Q: The target is NADH dehydrogenase [ubiquinone] 1 alpha subcomplex assembly factor 3 from Wohlfahrtiimonas.

Target: MIEHDDSQNVGTSNLRKEDPGYLAIKRYDDAGFTLTDDAHYVGSIVLYKNDVYDTLAPTDFTQLTDKHFRSWCSLKPEMILIGTGDKHHFLSPEHMAYFYTQGIGIETMRTDSACRTYSVIAGEMRNALVVLFPAQG

Starting minibinder: HISLKDRVVIYFFRYLAYMEEINPLFKGGGINPEFAQQIKEMVEKMSEEELQKLLEKLKEFEEKHQ

This is the structural model for those sequences.
């Protein structure tokens, strides 16, 4: 893991600090993610309601299993965003149908798109879960 | 559920990722909080009819460039 931020806020002076619990992605690279609280994570992460989980996703998108999907659903989000790495990969129709039966909206996209999307729609009042797979480097 | 506003944001950033991929000079950059705030404000001010029209255009773009 490369540590890039020694207590500096890079490009975040416009963040609304009166929104406590609003945790989003500040920066990302091929190996990991720096969040708006300046914590850095190597590998895949799941972000939901200001909690960060490093055990709810495998190393890459192709290794996702039904157990992973059930664990996300158990958190009861209204929507799930998946950043699939440096290329947009899709869930199978069977997995899409599973989330449909759970009443959970789900969308896949490149990880850079997921980070940007989550930074716009996430907040303390939003019930969104994002799964982020880093780009392979 | 993914709301209409959320779906517009999702499709918009998928569109930008595609544009960056096909033209390196058309670089969208990393996470720019000023741009993100502008998108949020734009989407918040749009009527439901305007959001639906934009979403339809973004979906048409994806269908043509898949």
């Amino acid at each position: 893991m490369i540590e890039h931020d020694d207590s500096q806020n890079v490009g975040t002076s416009n963040l609304r600090k009166e929104d406590p619990g609003y945790l989003a992605i500040k920066r990302y690279d091929d190996a990991g993610f720096t969040l708006t609280d300046d914590a850095h994570y190597v590998g895949s992460i799941v972000l939901y309601k200001n909690d960060v989980y490093d055990t709810l996703a495998p190393t890459d998108f192709t290794q996702l299993t039904d157990k992973h999907f059930r664990s996300w659903c158990s958190l009861k989000p209204e929507m799930i965003l998946i950043g699939t790495g440096d290329k947009h990969h899709f869930l199978s129709p069977e997995h899409m149908a599973y989330f449909y039966t759970q009443g959970i909206g789900i969308e896949t996209m490149r990880t850079d798109s997921a980070c940007r999307t989550y930074s716009v729609i996430a907040g303390e009042m939003r019930n969104a879960l994002v799964v982020l797979f880093p780009a392979q480097g | 559920h993914i709301s209409l506003k959320d779906r517009v944001v999702i499709y918009f950033f998928r569109y930008l990722a595609y544009m960056e991929e096909i033209n390196p000079l058309f670089k969208g950059g990393g996470i720019n909080p000023e741009f993100a705030q502008q998108i949020k404000e734009m989407v918040e001010k749009m009527s439901e009819e305007e959001l639906q029209k934009l979403l339809e255009k973004l979906k048409e773009f994806e269908e043509k460039h898949q």

A: All structures and binding effects here are computed predictions, untested by experiment.

Q: Binder Glu20 pairs with target Arg116 near the like-charged Asp112, while loop residue Ile31 rests against target Ile25, Lys26, Tyr28 and Cys115. True or false: E20A+I31S would favor binding.

A: False; predicted binding stays about level, so the starting sequence remains the working design. Ala20 has no lasting contact, and Ser31 hydrogen-bonds to the target's Ile25 backbone. Losses and gains may cancel.

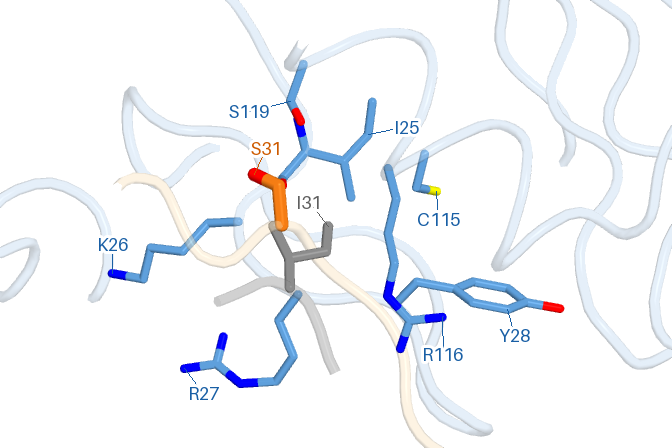
I31S near target Ile25, Tyr28 and Cys115, with the old side chain gray, the new one orange and target residues blue. Dashes in these pictures mark polar contacts in a single prediction; the text counts only contacts that most of the models share.

Q: Binder Phe35, in helix 2, has no stable target contact. Assume F35Q is introduced. Is binding predicted to drop?

A: No, it should stay about level, and the replacement isn't kept. Gln35 also finds no partner, suggesting this side chain contributes little.

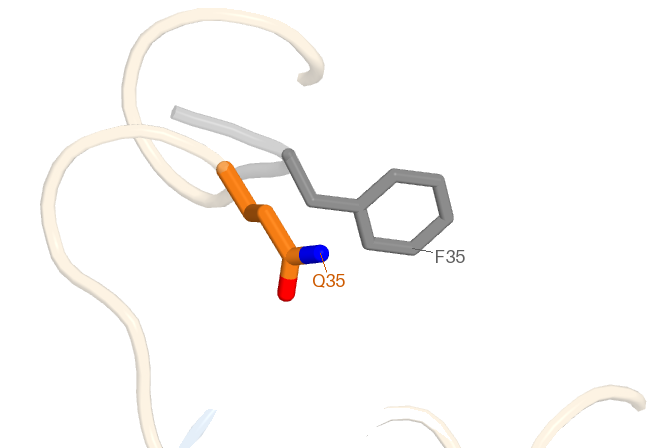
F35Q, with no target residue close enough to draw.

Q: Binder Phe13, in helix 1, lies against target Arg116, Thr117 and Val120, its backbone bonded to Ser113. Binder Gln37 grazes target Arg16. True or false: F13Y+Q37M makes a weaker binder.

A: False, it is predicted to bind more strongly and becomes the working design. Tyr13 keeps the same contacts and Met37 holds none, leaving the gain unexplained.

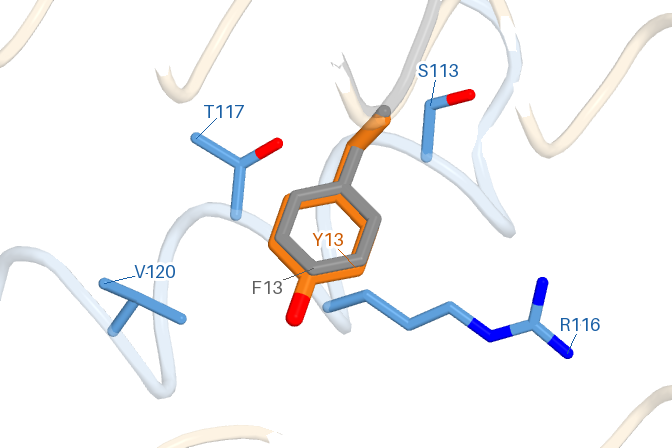
F13Y beside target Ser113, Arg116, Thr117 and Val120.

Q: Binder Arg14 forms a salt bridge with target Glu107, touches His88 and Met109, and bonds to Thr108's backbone. Binder Glu20 pairs with target Arg116. How would R14G+E20D change the interaction?

A: It is predicted to weaken it greatly, and no reliable binding arrangement emerges. Glycine removes arginine's interactions and may loosen helix 1, though the shorter aspartate could contribute.

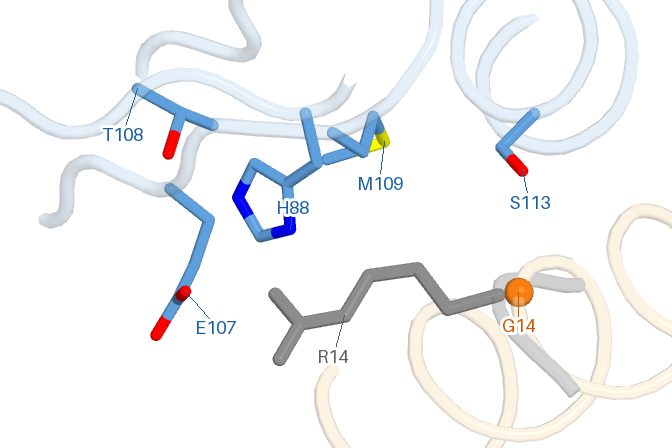
R14G overlaid on the earlier design's pose, near target His88, Glu107 and Met109.

Q: Binder Gly29 sits in a loop without a consistent target contact. After G29Y, how well does this binder bind?

A: Less well, by prediction, although Tyr29's backbone bonds to target Arg116. The loop may prefer glycine's flexibility.

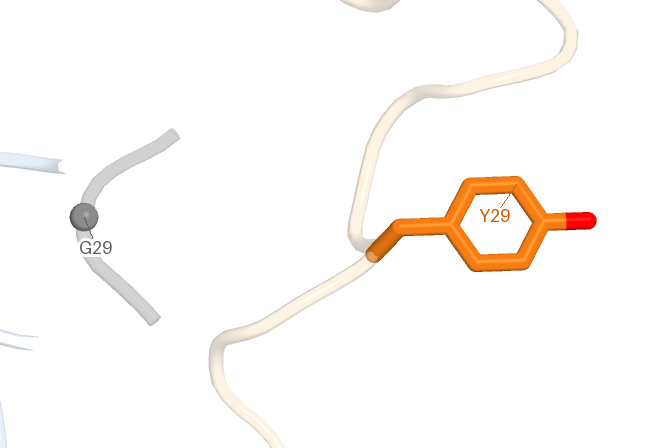
G29Y, with the old binder overlaid on the new pose and no target residue close enough to draw.

Q: In helix 1, binder Arg7 pairs with target Glu107, and binder Ala17 touches target Arg110. True or false: R7K+A17P would favor binding.

A: False; it is predicted to disfavor binding strongly. Lys7 loses the salt bridge, while Pro17 still touches target Arg110 but probably distorts the helix. Either could be responsible.

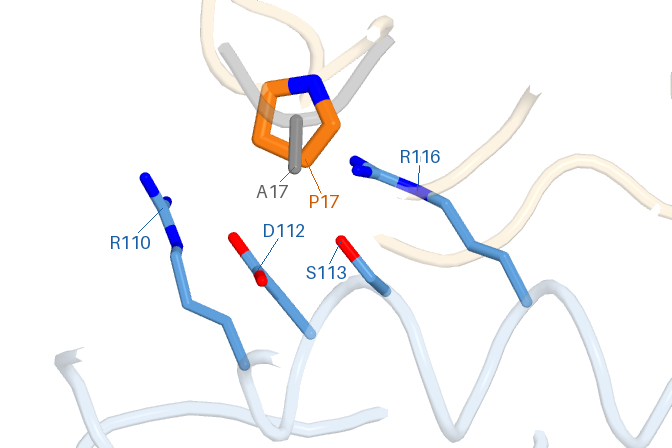
A17P near target Arg110, Asp112, Ser113 and Arg116.

Q: Binder Tyr13 contacts target Ser113, Arg116, Thr117 and Val120. Assume Y13F is introduced. Is binding predicted to drop?

A: No, it's predicted to rise, and this mutant becomes the working design, retaining Met37. Phe13 has the same partners, so perhaps this patch prefers a ring without a hydroxyl. Binder Glu20 also loses its close approach to target Asp112.

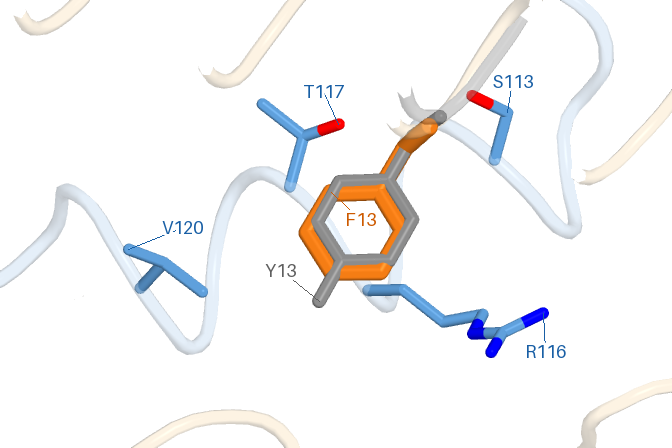
Y13F beside target Ser113, Arg116, Thr117 and Val120.

Q: Binder Ala36, in helix 2, brushes target Ser119 and Val120. True or false: A36V makes a weaker binder.

A: True, modelled binding weakens, even though Val36 meets both residues more fully. Its branched side chain may crowd a narrow gap.

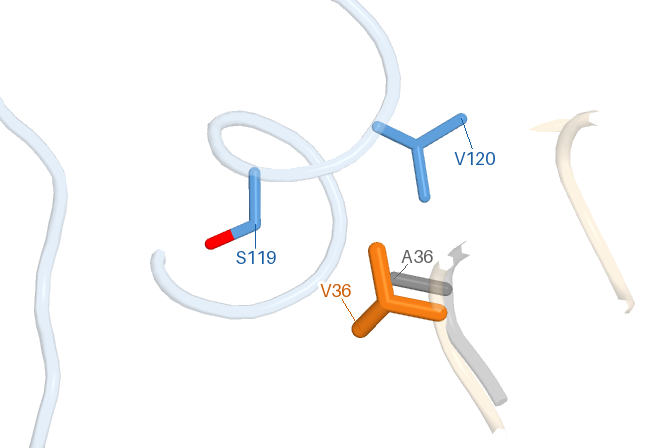
A36V beside target Ser119 and Val120.

Q: Binder Asp6, in helix 1, forms a salt bridge with target Arg126 and touches Met79 and Ile121. Binder Gly29 now skims target Arg116. How would D6T+G29S change the interaction?

A: It is expected to weaken it sharply. Thr6 meets target Ile121 and Met125 without the salt bridge, and Ser29 holds no contact. Lost charge pairing is a plausible cause, but the loop replacement may matter too.

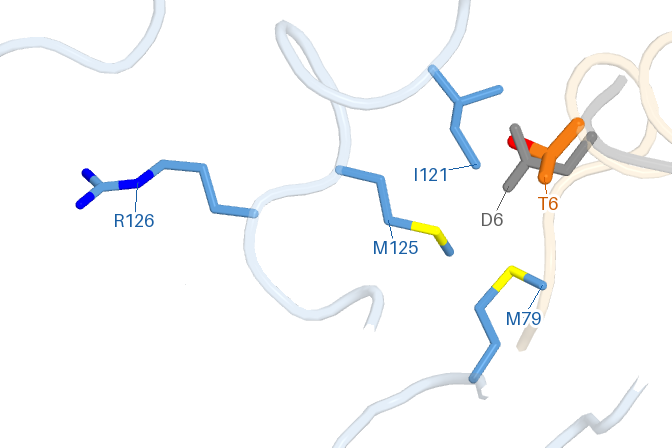
D6T among target Met79, Ile121, Met125 and Arg126.

Q: Binder Ala36 only just reaches target Ser119 and Val120. After A36Y, how well does this binder bind?

A: Far less well, the prediction says. Tyr36 presses against both and against target Arg116, with which it also hydrogen-bonds. Alongside the valine result, this suggests that small size matters more here than added contacts.

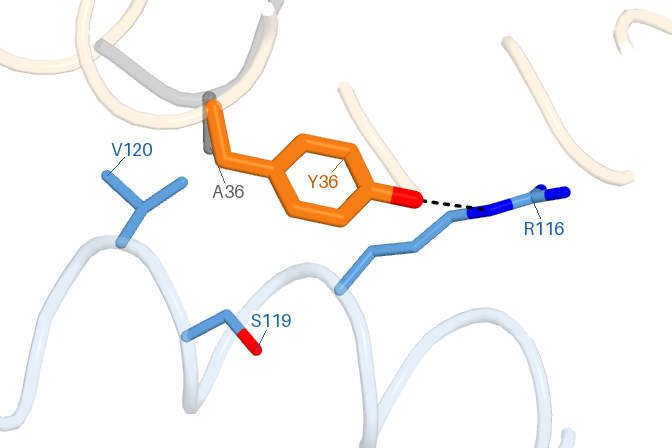
A36Y beside target Arg116, Ser119 and Val120.

Q: The binder's terminal His1 makes backbone-to-backbone hydrogen bonds with target Glu78 and Gly103. True or false: H1W would favor binding.

A: False; computed binding falls steeply. Trp1 keeps the bond to target Glu78 but loses Gly103, perhaps because the larger ring shifts the chain end.

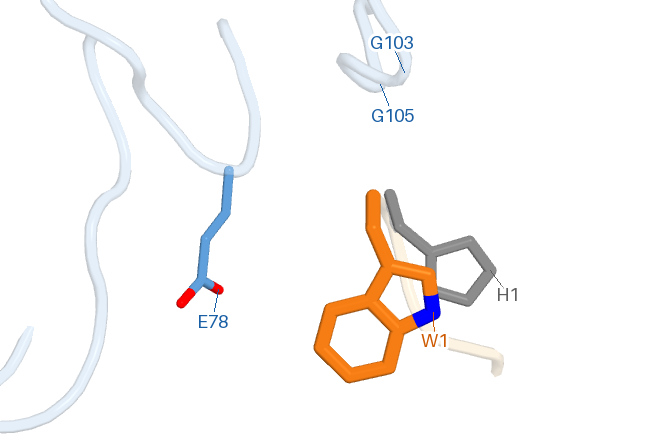
H1W near target Glu78, Gly103 and Gly105.

Q: Binder Asp6 pairs with target Arg126, and binder Phe35 now grazes target Arg116. Assume D6T+F35Q is introduced. Is binding predicted to drop?

A: Yes, it's predicted to drop sharply. Thr6 again meets target Ile121 and Met125 without the salt bridge, and Gln35 has no stable partner. Since F35Q alone is about neutral in the starting design, D6T is the likelier cause.

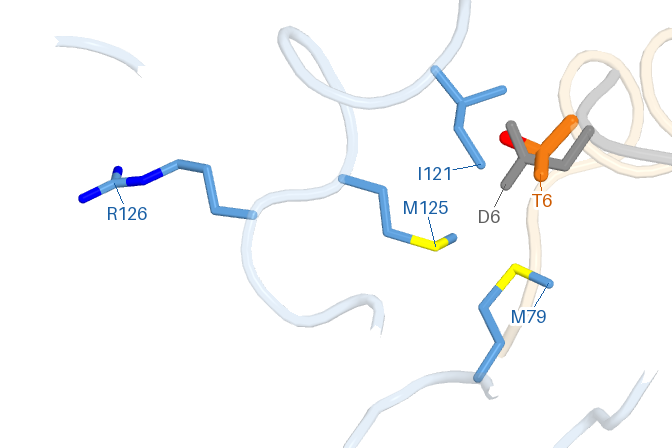
D6T beside target Met79, Ile121, Met125 and Arg126.

Q: Binder Glu20, in helix 1, forms a salt bridge with target Arg116. True or false: E20W makes a weaker binder.

A: True, it is predicted to be much weaker. Trp20 lies against target Arg116 without charge pairing. E20A+I31S also removes that bridge with little net effect, so tryptophan's bulk may be the problem.

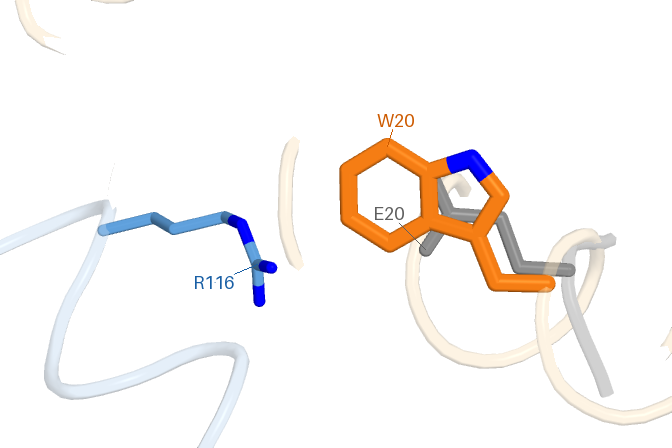
E20W beside target Arg116.

Q: Binder Glu44, in helix 2, has no persistent target partner. How would E44D change the interaction?

A: It is predicted to weaken it. Asp44 has no partner either, so direct contacts don't explain this. Aspartate's lower helix propensity might.

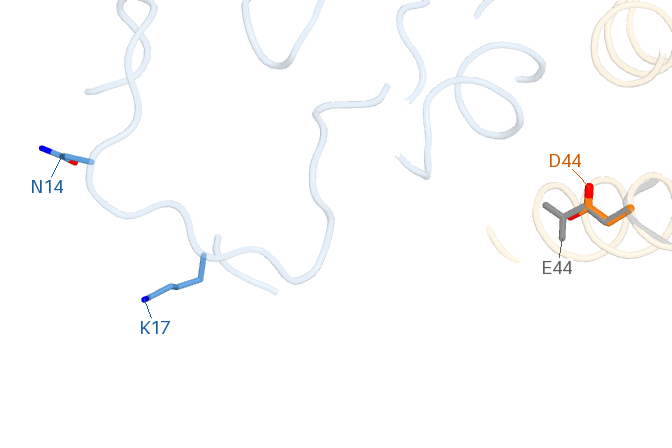
E44D with target Asn14 and Lys17.

Q: Binder Phe13 rests on target Arg116, Thr117 and Val120. After F13A, how well does this binder bind?

A: It is expected to bind far less well, and its placement on the target becomes uncertain. A methyl group probably cannot cover the surface that the ring does.

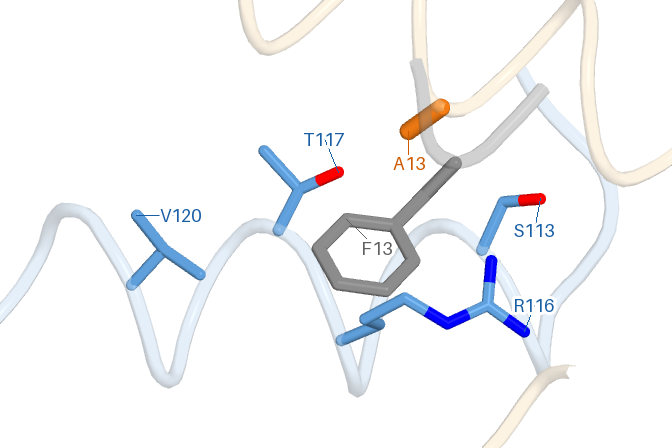
F13A near target Ser113, Arg116, Thr117 and Val120.

Q: Binder Asp6 contacts target Met79, Ile121 and Arg126. True or false: D6Y would favor binding.

A: False; predicted binding is much poorer. Tyr6 touches target Ile121 and Met125 and hydrogen-bonds to Glu124, which apparently cannot make up for the Arg126 salt bridge.

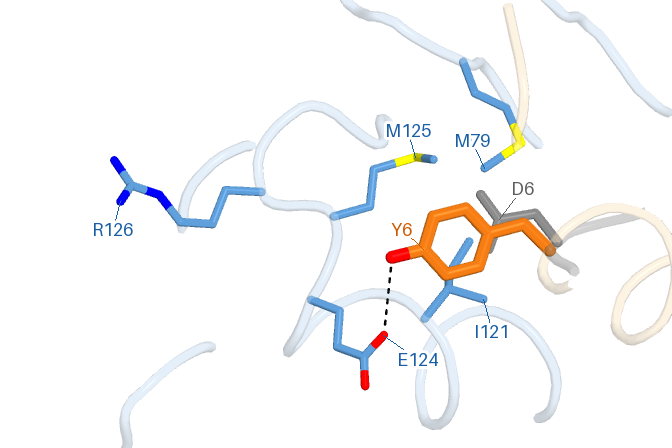
D6Y among target Met79, Ile121, Glu124, Met125 and Arg126.

Q: Binder Asp6 pairs with target Arg126, while binder Met37, in helix 2, has no regular partner. Assume D6G+M37Q is introduced. Is binding predicted to drop?

A: Yes, a large drop is predicted. Gly6 only brushes target Ile121, and Gln37 makes no lasting contact. Losing the salt bridge fits the other Asp6 mutants, though giving up Met37 may add to the cost.

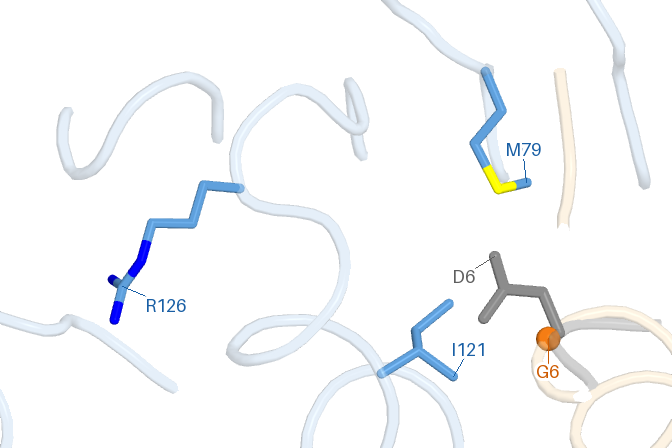
D6G near target Met79, Ile121 and Arg126.

Q: Which design ranks best overall?

A: The working design after Y13F: HISLKDRVVIYFFRYLAYMEEINPLFKGGGINPEFAMQIKEMVEKMSEEELQKLLEKLKEFEEKHQ

It is predicted to bind far better than the start, yet differs only by Q37M. Met37 has no consistent target contact, so direct interactions don't explain the gain.

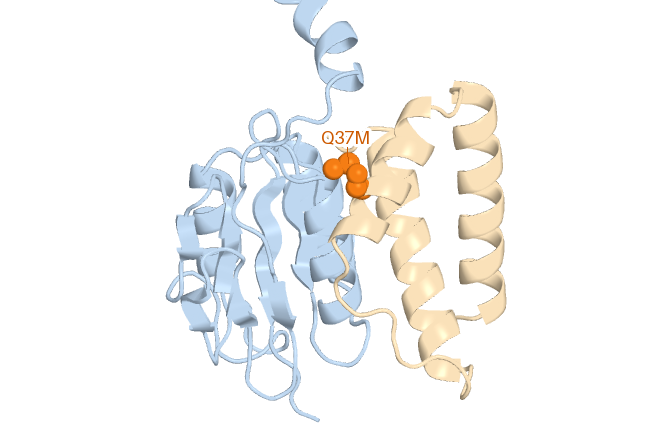
The final complex, with the target pale blue, the binder pale orange and the Q37M side chain as orange spheres.

Q: What does this target want from a binder?

A: The predictions favor an interface carried by binder helix 1: aspartate at 6 for target Arg126, and phenylalanine at 13 against target Arg116, Thr117 and Val120. Binder Arg7 and Arg14 appear to suit target Glu107, though their evidence comes from paired replacements.

Elsewhere in the binder, they favor histidine at 1, flexible glycine at 29, small alanine at 36, methionine at 37 and glutamate at 44. They disfavor removing the charge at 6 or the ring at 13, adding bulk at 1, 20, 29 or 36, and probably putting glycine or proline into helix 1.